The target is a nucleotidyltransferase family protein from Micrococcales.

Target sequence: MTASRTPPLETVRALQAALAEAGVPSVVGGSGLLAALELVDEARDWDLVLPAGSVEAVERVLAALGLEATRAADEHPLYATEAMFTVDAGDHTIDVLVGFALRTPDGVVAIPARAGGTWRGLVMARADDWVVAYRAMGRDARAELLEGASPGGLSAGAHPPRGSAPPSS

Starting minibinder: SYEELIKIAVNFLKEAEKLLENYASEDAVKLVREVLKAEEPEELYKRLLEAAEKNPELKKHWEARVKMVKGDGP

Structure prediction before any mutation:
Amino acid sequence: MTASRTPPLETVRALQAALAEAGVPSVVGGSGLLAALELVDEARDWDLVLPAGSVEAVERVLAALGLEATRAADEHPLYATEAMFTVDAGDHTIDVLVGFALRTPDGVVAIPARAGGTWRGLVMARADDWVVAYRAMGRDARAELLEGASPGGLSAGAHPPRGSAPPSS
Amino acid sequence: SYEELIKIAVNFLKEAEKLLENYASEDAVKLVREVLKAEEPEELYKRLLEAAEKNPELKKHWEARVKMVKGDGP
Repeated sequence: MTASRTPPLETVRALQAALAEAGVPSVVGGSGLLAALELVDEARDWDLVLPAGSVEAVERVLAALGLEATRAADEHPLYATEAMFTVDAGDHTIDVLVGFALRTPDGVVAIPARAGGTWRGLVMARADDWVVAYRAMGRDARAELLEGASPGGLSAGAHPPRGSAPPSS
Repeated sequence: SYEELIKIAVNFLKEAEKLLENYASEDAVKLVREVLKAEEPEELYKRLLEAAEKNPELKKHWEARVKMVKGDGP
């Protein structure tokens, strides 16, 4: 509740826009999505989800923007993600998840890069996709927060997604 | 905390047999089956830690689940 603040939006907005210009859709998930839905007070960092097959485009866009990034080693047995980059934005980081996917007992679950709305100039992920992601991670408390929010509804500049009676939870 | 890890272990073990059948080895699966003979959560956790020290694949999966649940990632 104290000391934390949502990181600046300029770099993640620029990255998302440059990706879109290169034909690569992206969406913000993770704590940024939770913050957009007012389920947490502030985002801790930015998490961008991109479709599988976009690694070369990501590398080109990062180089064009002059952004330094480290590609994570492929050692985590529960991630089936094609590539993970940590982008150095100076005073914060942006995680880039290309082909975000998780190993579950029933097989690999891909988390699609589907738009759920806009918030502060960012294209945001869908809440229902991140319920799946958090359940697959064993982060049930965060999944429950998302399920308890109005489905697909983003607050403050967001577009309510459904005709369901709010709040459903 | 100790009690938080017990909860993670119990939840991990609910999935572990099938997860390791799909993504690891028969030896890791056999160890999980022995762990699951315990009934109490704290005993399950202690036996899981012992089994993980015997099998690098099981250890890797257990540590990854802890990191995934407790981590600052997405």

Every structure and binding change described here comes from computer prediction, with no laboratory measurement.

Carrying E15R/R65K, the binder is predicted to attach less firmly. Glu15, in its first helix, rests against the target's Pro105, and Arg65, in its fourth, against the target's Leu78. The mutant has no reliable modelled placement, so neither change can be singled out, and the starting sequence remains the working design.

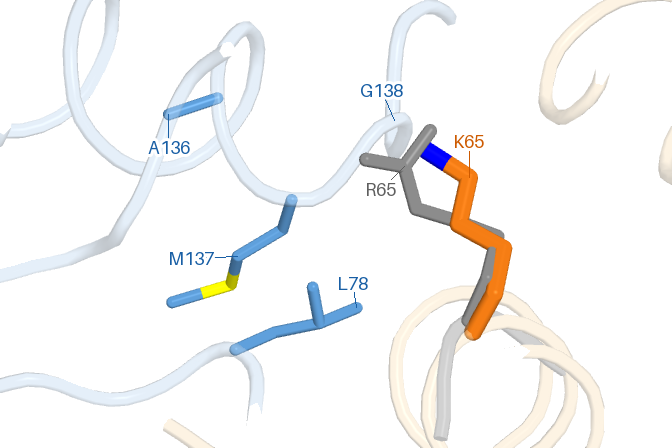
R65K near the target's Leu78, Ala136 and Met137, with the old side chain gray, the new one orange and the target blue. Each close-up shows one of several predicted models, with close polar atoms joined by dashes; the text goes by what most predictions agree on, which may be fewer bonds.

For L19A, the computed call is much worse. The binder's Leu19 reaches from the first helix to the target's Leu78, Thr104 and Pro105. Alanine is probably too short to bridge these loops, and the binding arrangement becomes uncertain.

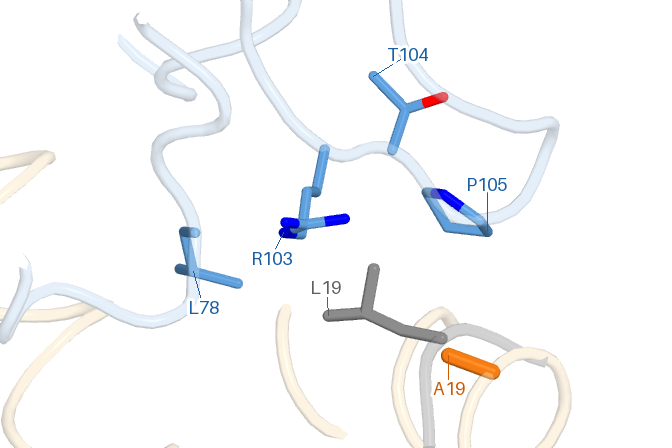
L19A with the target's Leu78, Thr104 and Pro105.

With L19Y/N22Y, predicted binding deteriorates. The changes replace the binder's bridging leucine and Asn22, which hydrogen-bonds to the backbone of the target's Pro105. The bulky rings may crowd this loop, but the mutant's position is too doubtful to tell.

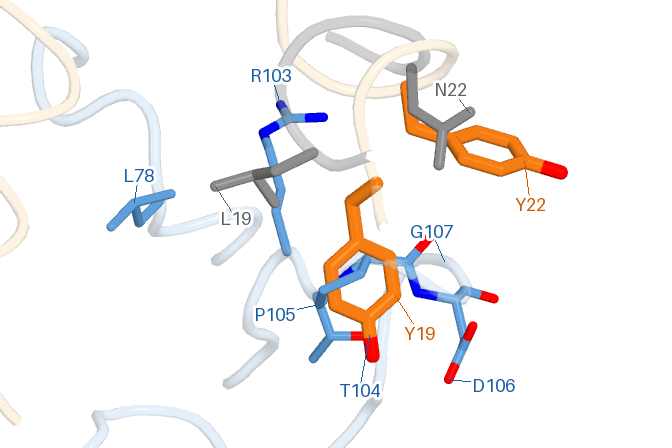
L19Y/N22Y laid onto the earlier design's pose, beside the target's Leu78 and Pro105.

Computationally, M68I binds comparably to the working design. Met68, in the binder's fourth helix, nestles among the target's His76, Leu78, Tyr79, Leu102 and Met137. Isoleucine keeps most of that largely hydrophobic contact, exchanging Leu102 for Arg139. Methionine stays.

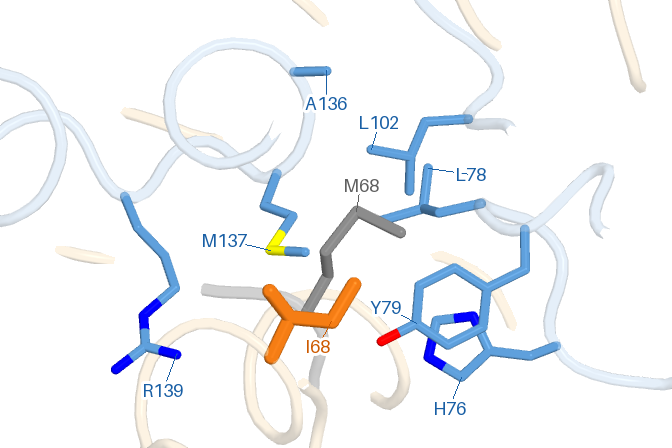
M68I among the target's His76, Leu78, Tyr79, Leu102, Met137 and Arg139.

The E15L mutant is expected to hold on about as firmly, and is set aside. Leucine lies against the target's Pro105 just as glutamate does, suggesting that this contact needs no charge.

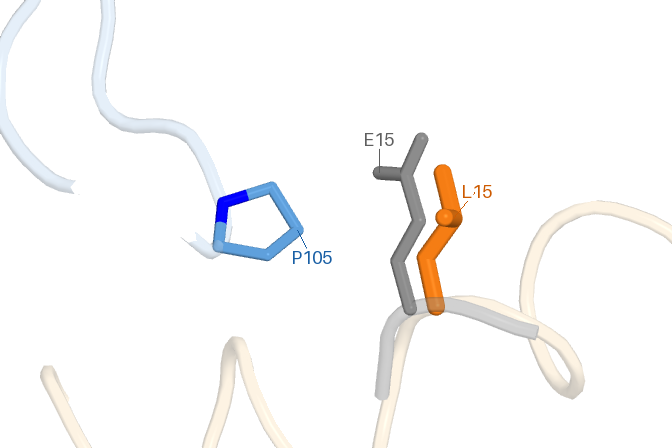
E15L beside the target's Pro105.

The prediction for K18H/R65I is much worse. Lys18, in the binder's first helix, touches the target's Pro105 and forms a salt bridge with Asp106, a pairing that the shorter, mostly neutral histidine is unlikely to preserve. The binder also loses Arg65, however, and with no dependable model either change could be responsible.

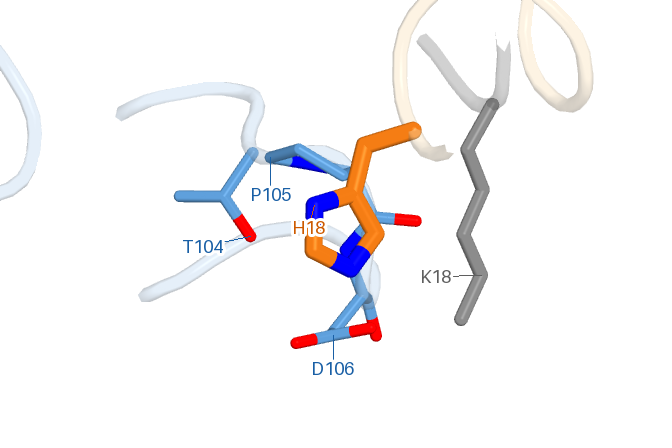
K18H laid onto the earlier design's pose, near the target's Pro105 and Asp106.

With R65L alone, predicted binding falls sharply and the binder's placement is unclear. Leucine might seem a natural partner for the target's Leu78, which Arg65 touches. The result suggests that arginine's length or polar tip supplies something more.

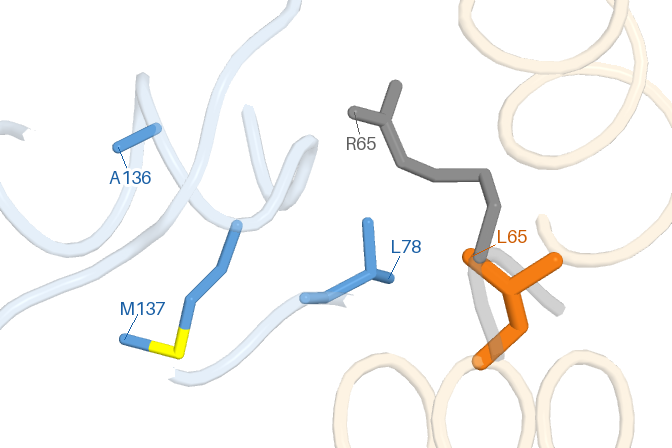
R65L near the target's Leu78, Ala136 and Met137.

In the model, Y23G binds about as well as the working design. The binder's Tyr23, in the first helix, leans on the target's Arg103 and hydrogen-bonds to the Thr104 backbone; glycine makes no lasting contact. The binder's Arg65 gains hydrogen bonds to the backbone of the target's Ala136 and Met137, possibly compensating. Tyrosine stays.

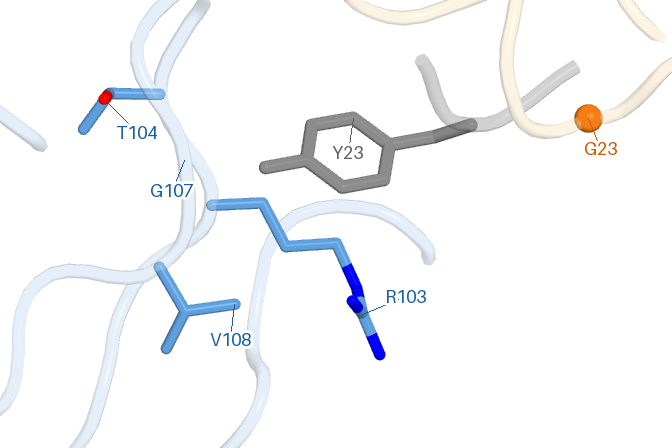
Y23G beside the target's Arg103 and Thr104.

Carrying K18M/R65I, the binder is predicted to attach far less firmly, in no well-defined position. Methionine has roughly lysine's reach but cannot form a salt bridge with the target's Asp106. Since replacing the binder's Arg65 can be so costly by itself, this mutant says little about Lys18.

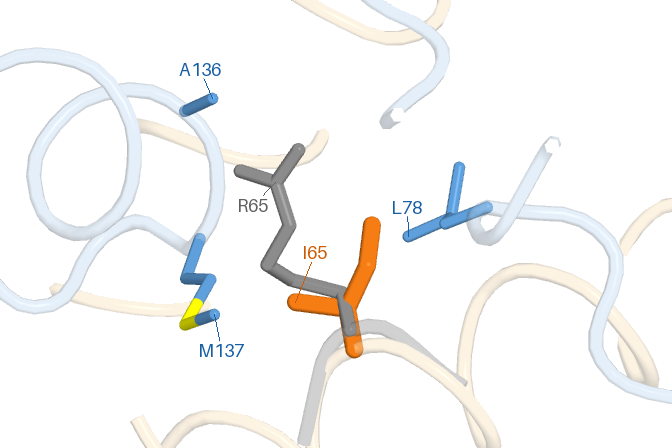
R65I laid onto the earlier design's pose, near the target's Leu78, Ala136 and Met137.

For G73N, the computed call is no real difference. Gly73, in the binder's tail, only grazes the target's Arg139. Asparagine reaches the target's Tyr79, while the binder's neighboring Pro74 lets go of the target's Met137. The change is not kept.

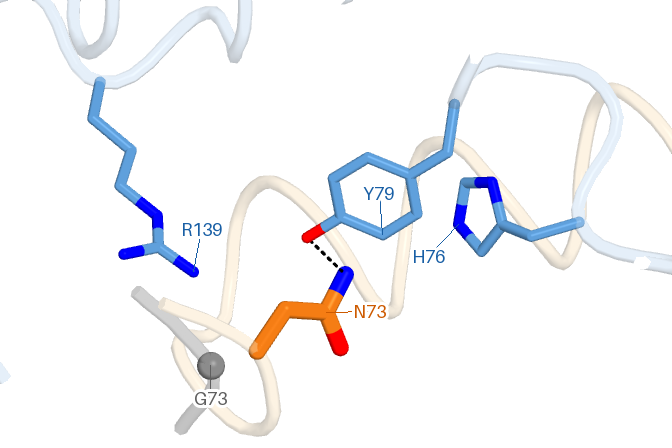
G73N with the target's His76, Tyr79 and Arg139.

With L19E, predicted binding deteriorates greatly, and no trustworthy arrangement emerges. The change puts a charge where leucine meets the target's Leu78 and Pro105. Glutamate would probably give up water there without finding a partner in return.

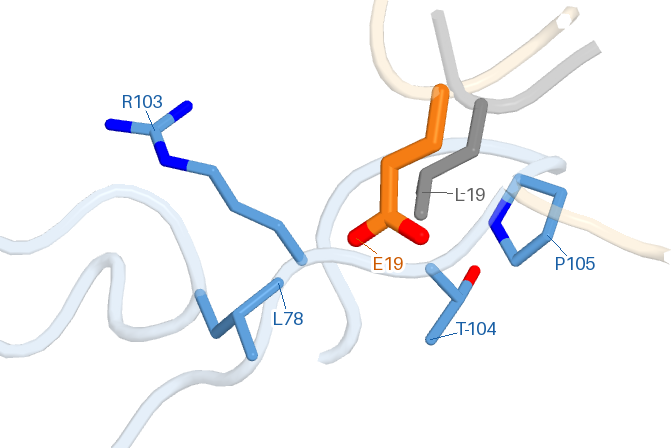
L19E with the target's Leu78, Thr104 and Pro105.

Computationally, V69I is on a par with the working design. Val69, in the binder's fourth helix, sits against the target's Gly138, whereas isoleucine merely brushes Met137, Gly138 and Arg139. The extra carbon seems to find nothing to fill, and valine stays.

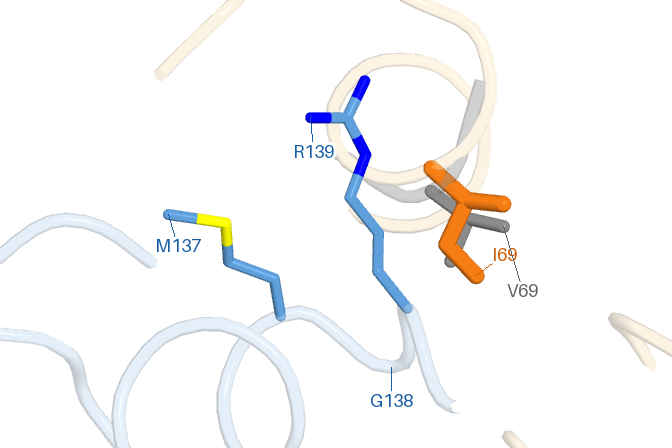
V69I near the target's Met137, Gly138 and Arg139.

The H61F mutant is expected to attach far more firmly, and becomes the working design. His61, in the binder's fourth helix, touches the target's Pro77; phenylalanine covers both Pro77 and Leu78. A nonpolar ring plausibly suits these hydrophobic side chains better. The binder's Arg65 also gains hydrogen bonds to the backbone of the target's Ala136 and Met137, although their appearance with Y23G brought no net predicted benefit.

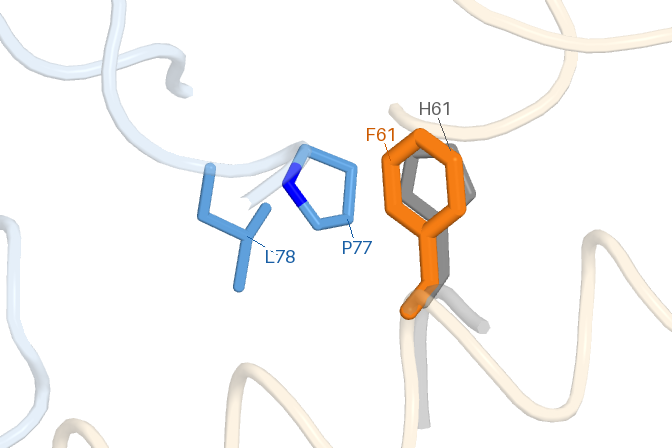
H61F against the target's Pro77 and Leu78.

The prediction for L19I is little different, so leucine stays. Isoleucine loses touch with the target's Thr104 but still spans Leu78 and Pro105. Alongside the alanine and glutamate results, this points to a need for a medium-sized hydrophobic side chain.

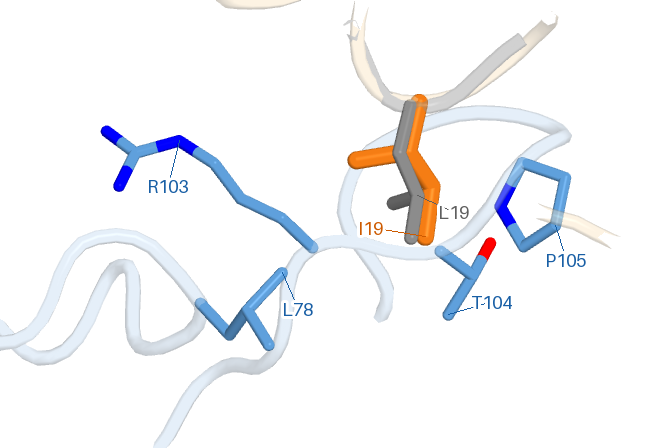
L19I with the target's Leu78, Thr104 and Pro105.

With R65M, predicted binding weakens. Methionine preserves the contact with the target's Leu78 but cannot hydrogen-bond to the Ala136 and Met137 backbone. Arginine appears to serve twice over, packing with its stem and donating hydrogen bonds with its tip.

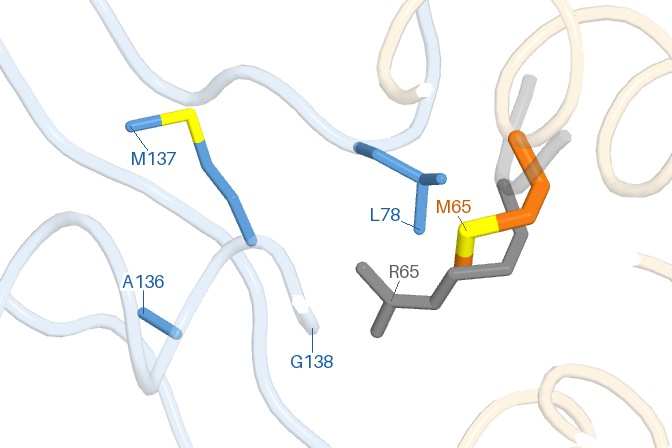
R65M near the target's Leu78, Ala136 and Met137.

In the model, E21K/D72L binds better than the working design and replaces it. Position 21, in the binder's first helix, makes no persistent target contact with either side chain. In the tail, Asp72 has a salt bridge with the target's Arg44, while leucine finds no regular partner, and the binder's Pro74 shifts from the target's Trp130 to Met84. These contacts do not explain the gain, and neither change can be credited alone.

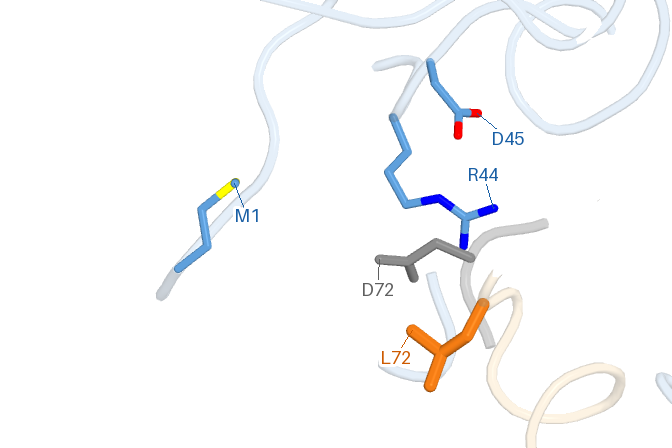
D72L near the target's Met1, Arg44 and Asp45.

Carrying A64T, the binder is predicted to attach more firmly, and the change joins the working design. Ala64, in its fourth helix, touches the target's Pro77 and Leu78; the somewhat larger threonine meets Leu78 and Tyr79. The binder's Lys60 now lies against the target's Pro77 and forms a salt bridge with Glu75, so a closer fit along this loop may account for the gain.

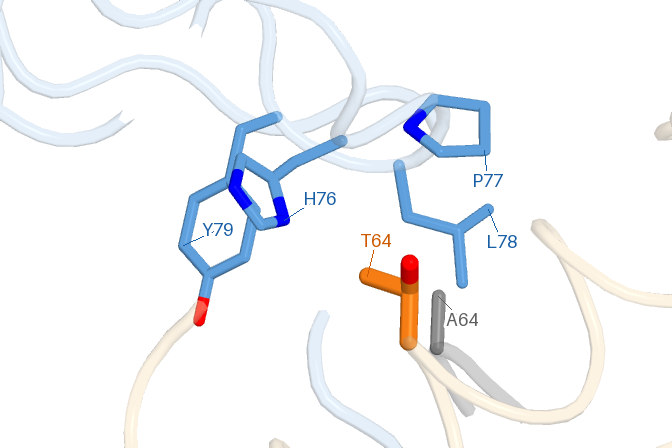
A64T beside the target's Pro77, Leu78 and Tyr79.

For Y23R, the computed call is worse, and tyrosine stays. Arginine still touches the target's Arg103, but brings like charges together and gives up tyrosine's hydrogen bonds to the Thr104 and Gly107 backbone. The binder's Lys18 and Asn22 also lose their polar links to this loop. Since glycine is tolerated here in an earlier design, repulsion seems a likelier cause than the missing ring.

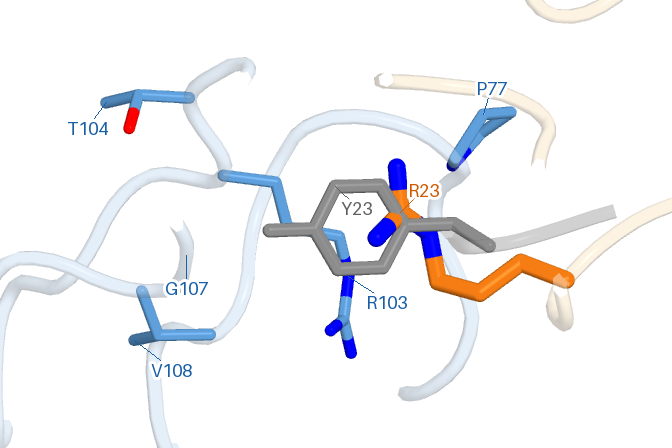
Y23R near the target's Arg103, Thr104 and Gly107.

The best design carries E21K/H61F/A64T/D72L and is predicted to bind far better than the start, with a confidently modelled interface.

Final sequence: SYEELIKIAVNFLKEAEKLLKNYASEDAVKLVREVLKAEEPEELYKRLLEAAEKNPELKKFWETRVKMVKGLGP

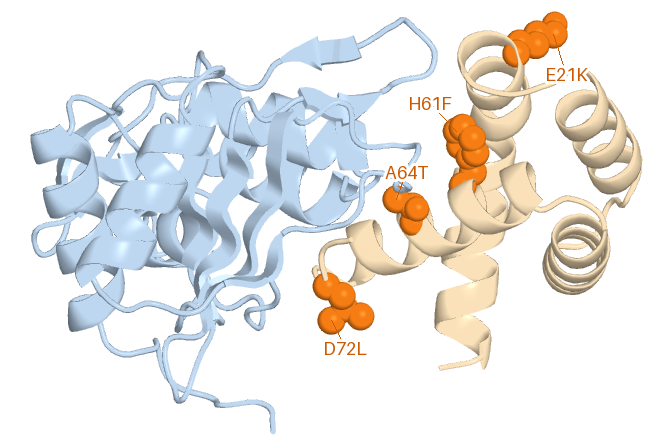
The whole final complex, with the target pale blue, the binder pale orange and the changed side chains as orange spheres.

The predictions favor a binder that covers the target's Pro77, Leu78 and Tyr79 with its fourth helix while holding the Pro105 loop with its first. On the fourth helix, they favor phenylalanine at 61, threonine at 64 and a hydrophobic residue, methionine or isoleucine, at 68. Arginine is preferred at 65, where it can both touch the target's Leu78 and hydrogen-bond to the Ala136 and Met137 backbone. On the first helix, position 19 calls for leucine or isoleucine to span the target's Leu78 and Pro105. The binder's Lys18, Asn22 and Lys60 add polar contacts, though none is tested alone, and positions 15, 69 and 73 tolerate the single changes tried.

The predictions argue against a tiny or charged side chain at binder position 19, a purely hydrophobic replacement for its Arg65, and a positive charge at 23 facing the target's Arg103.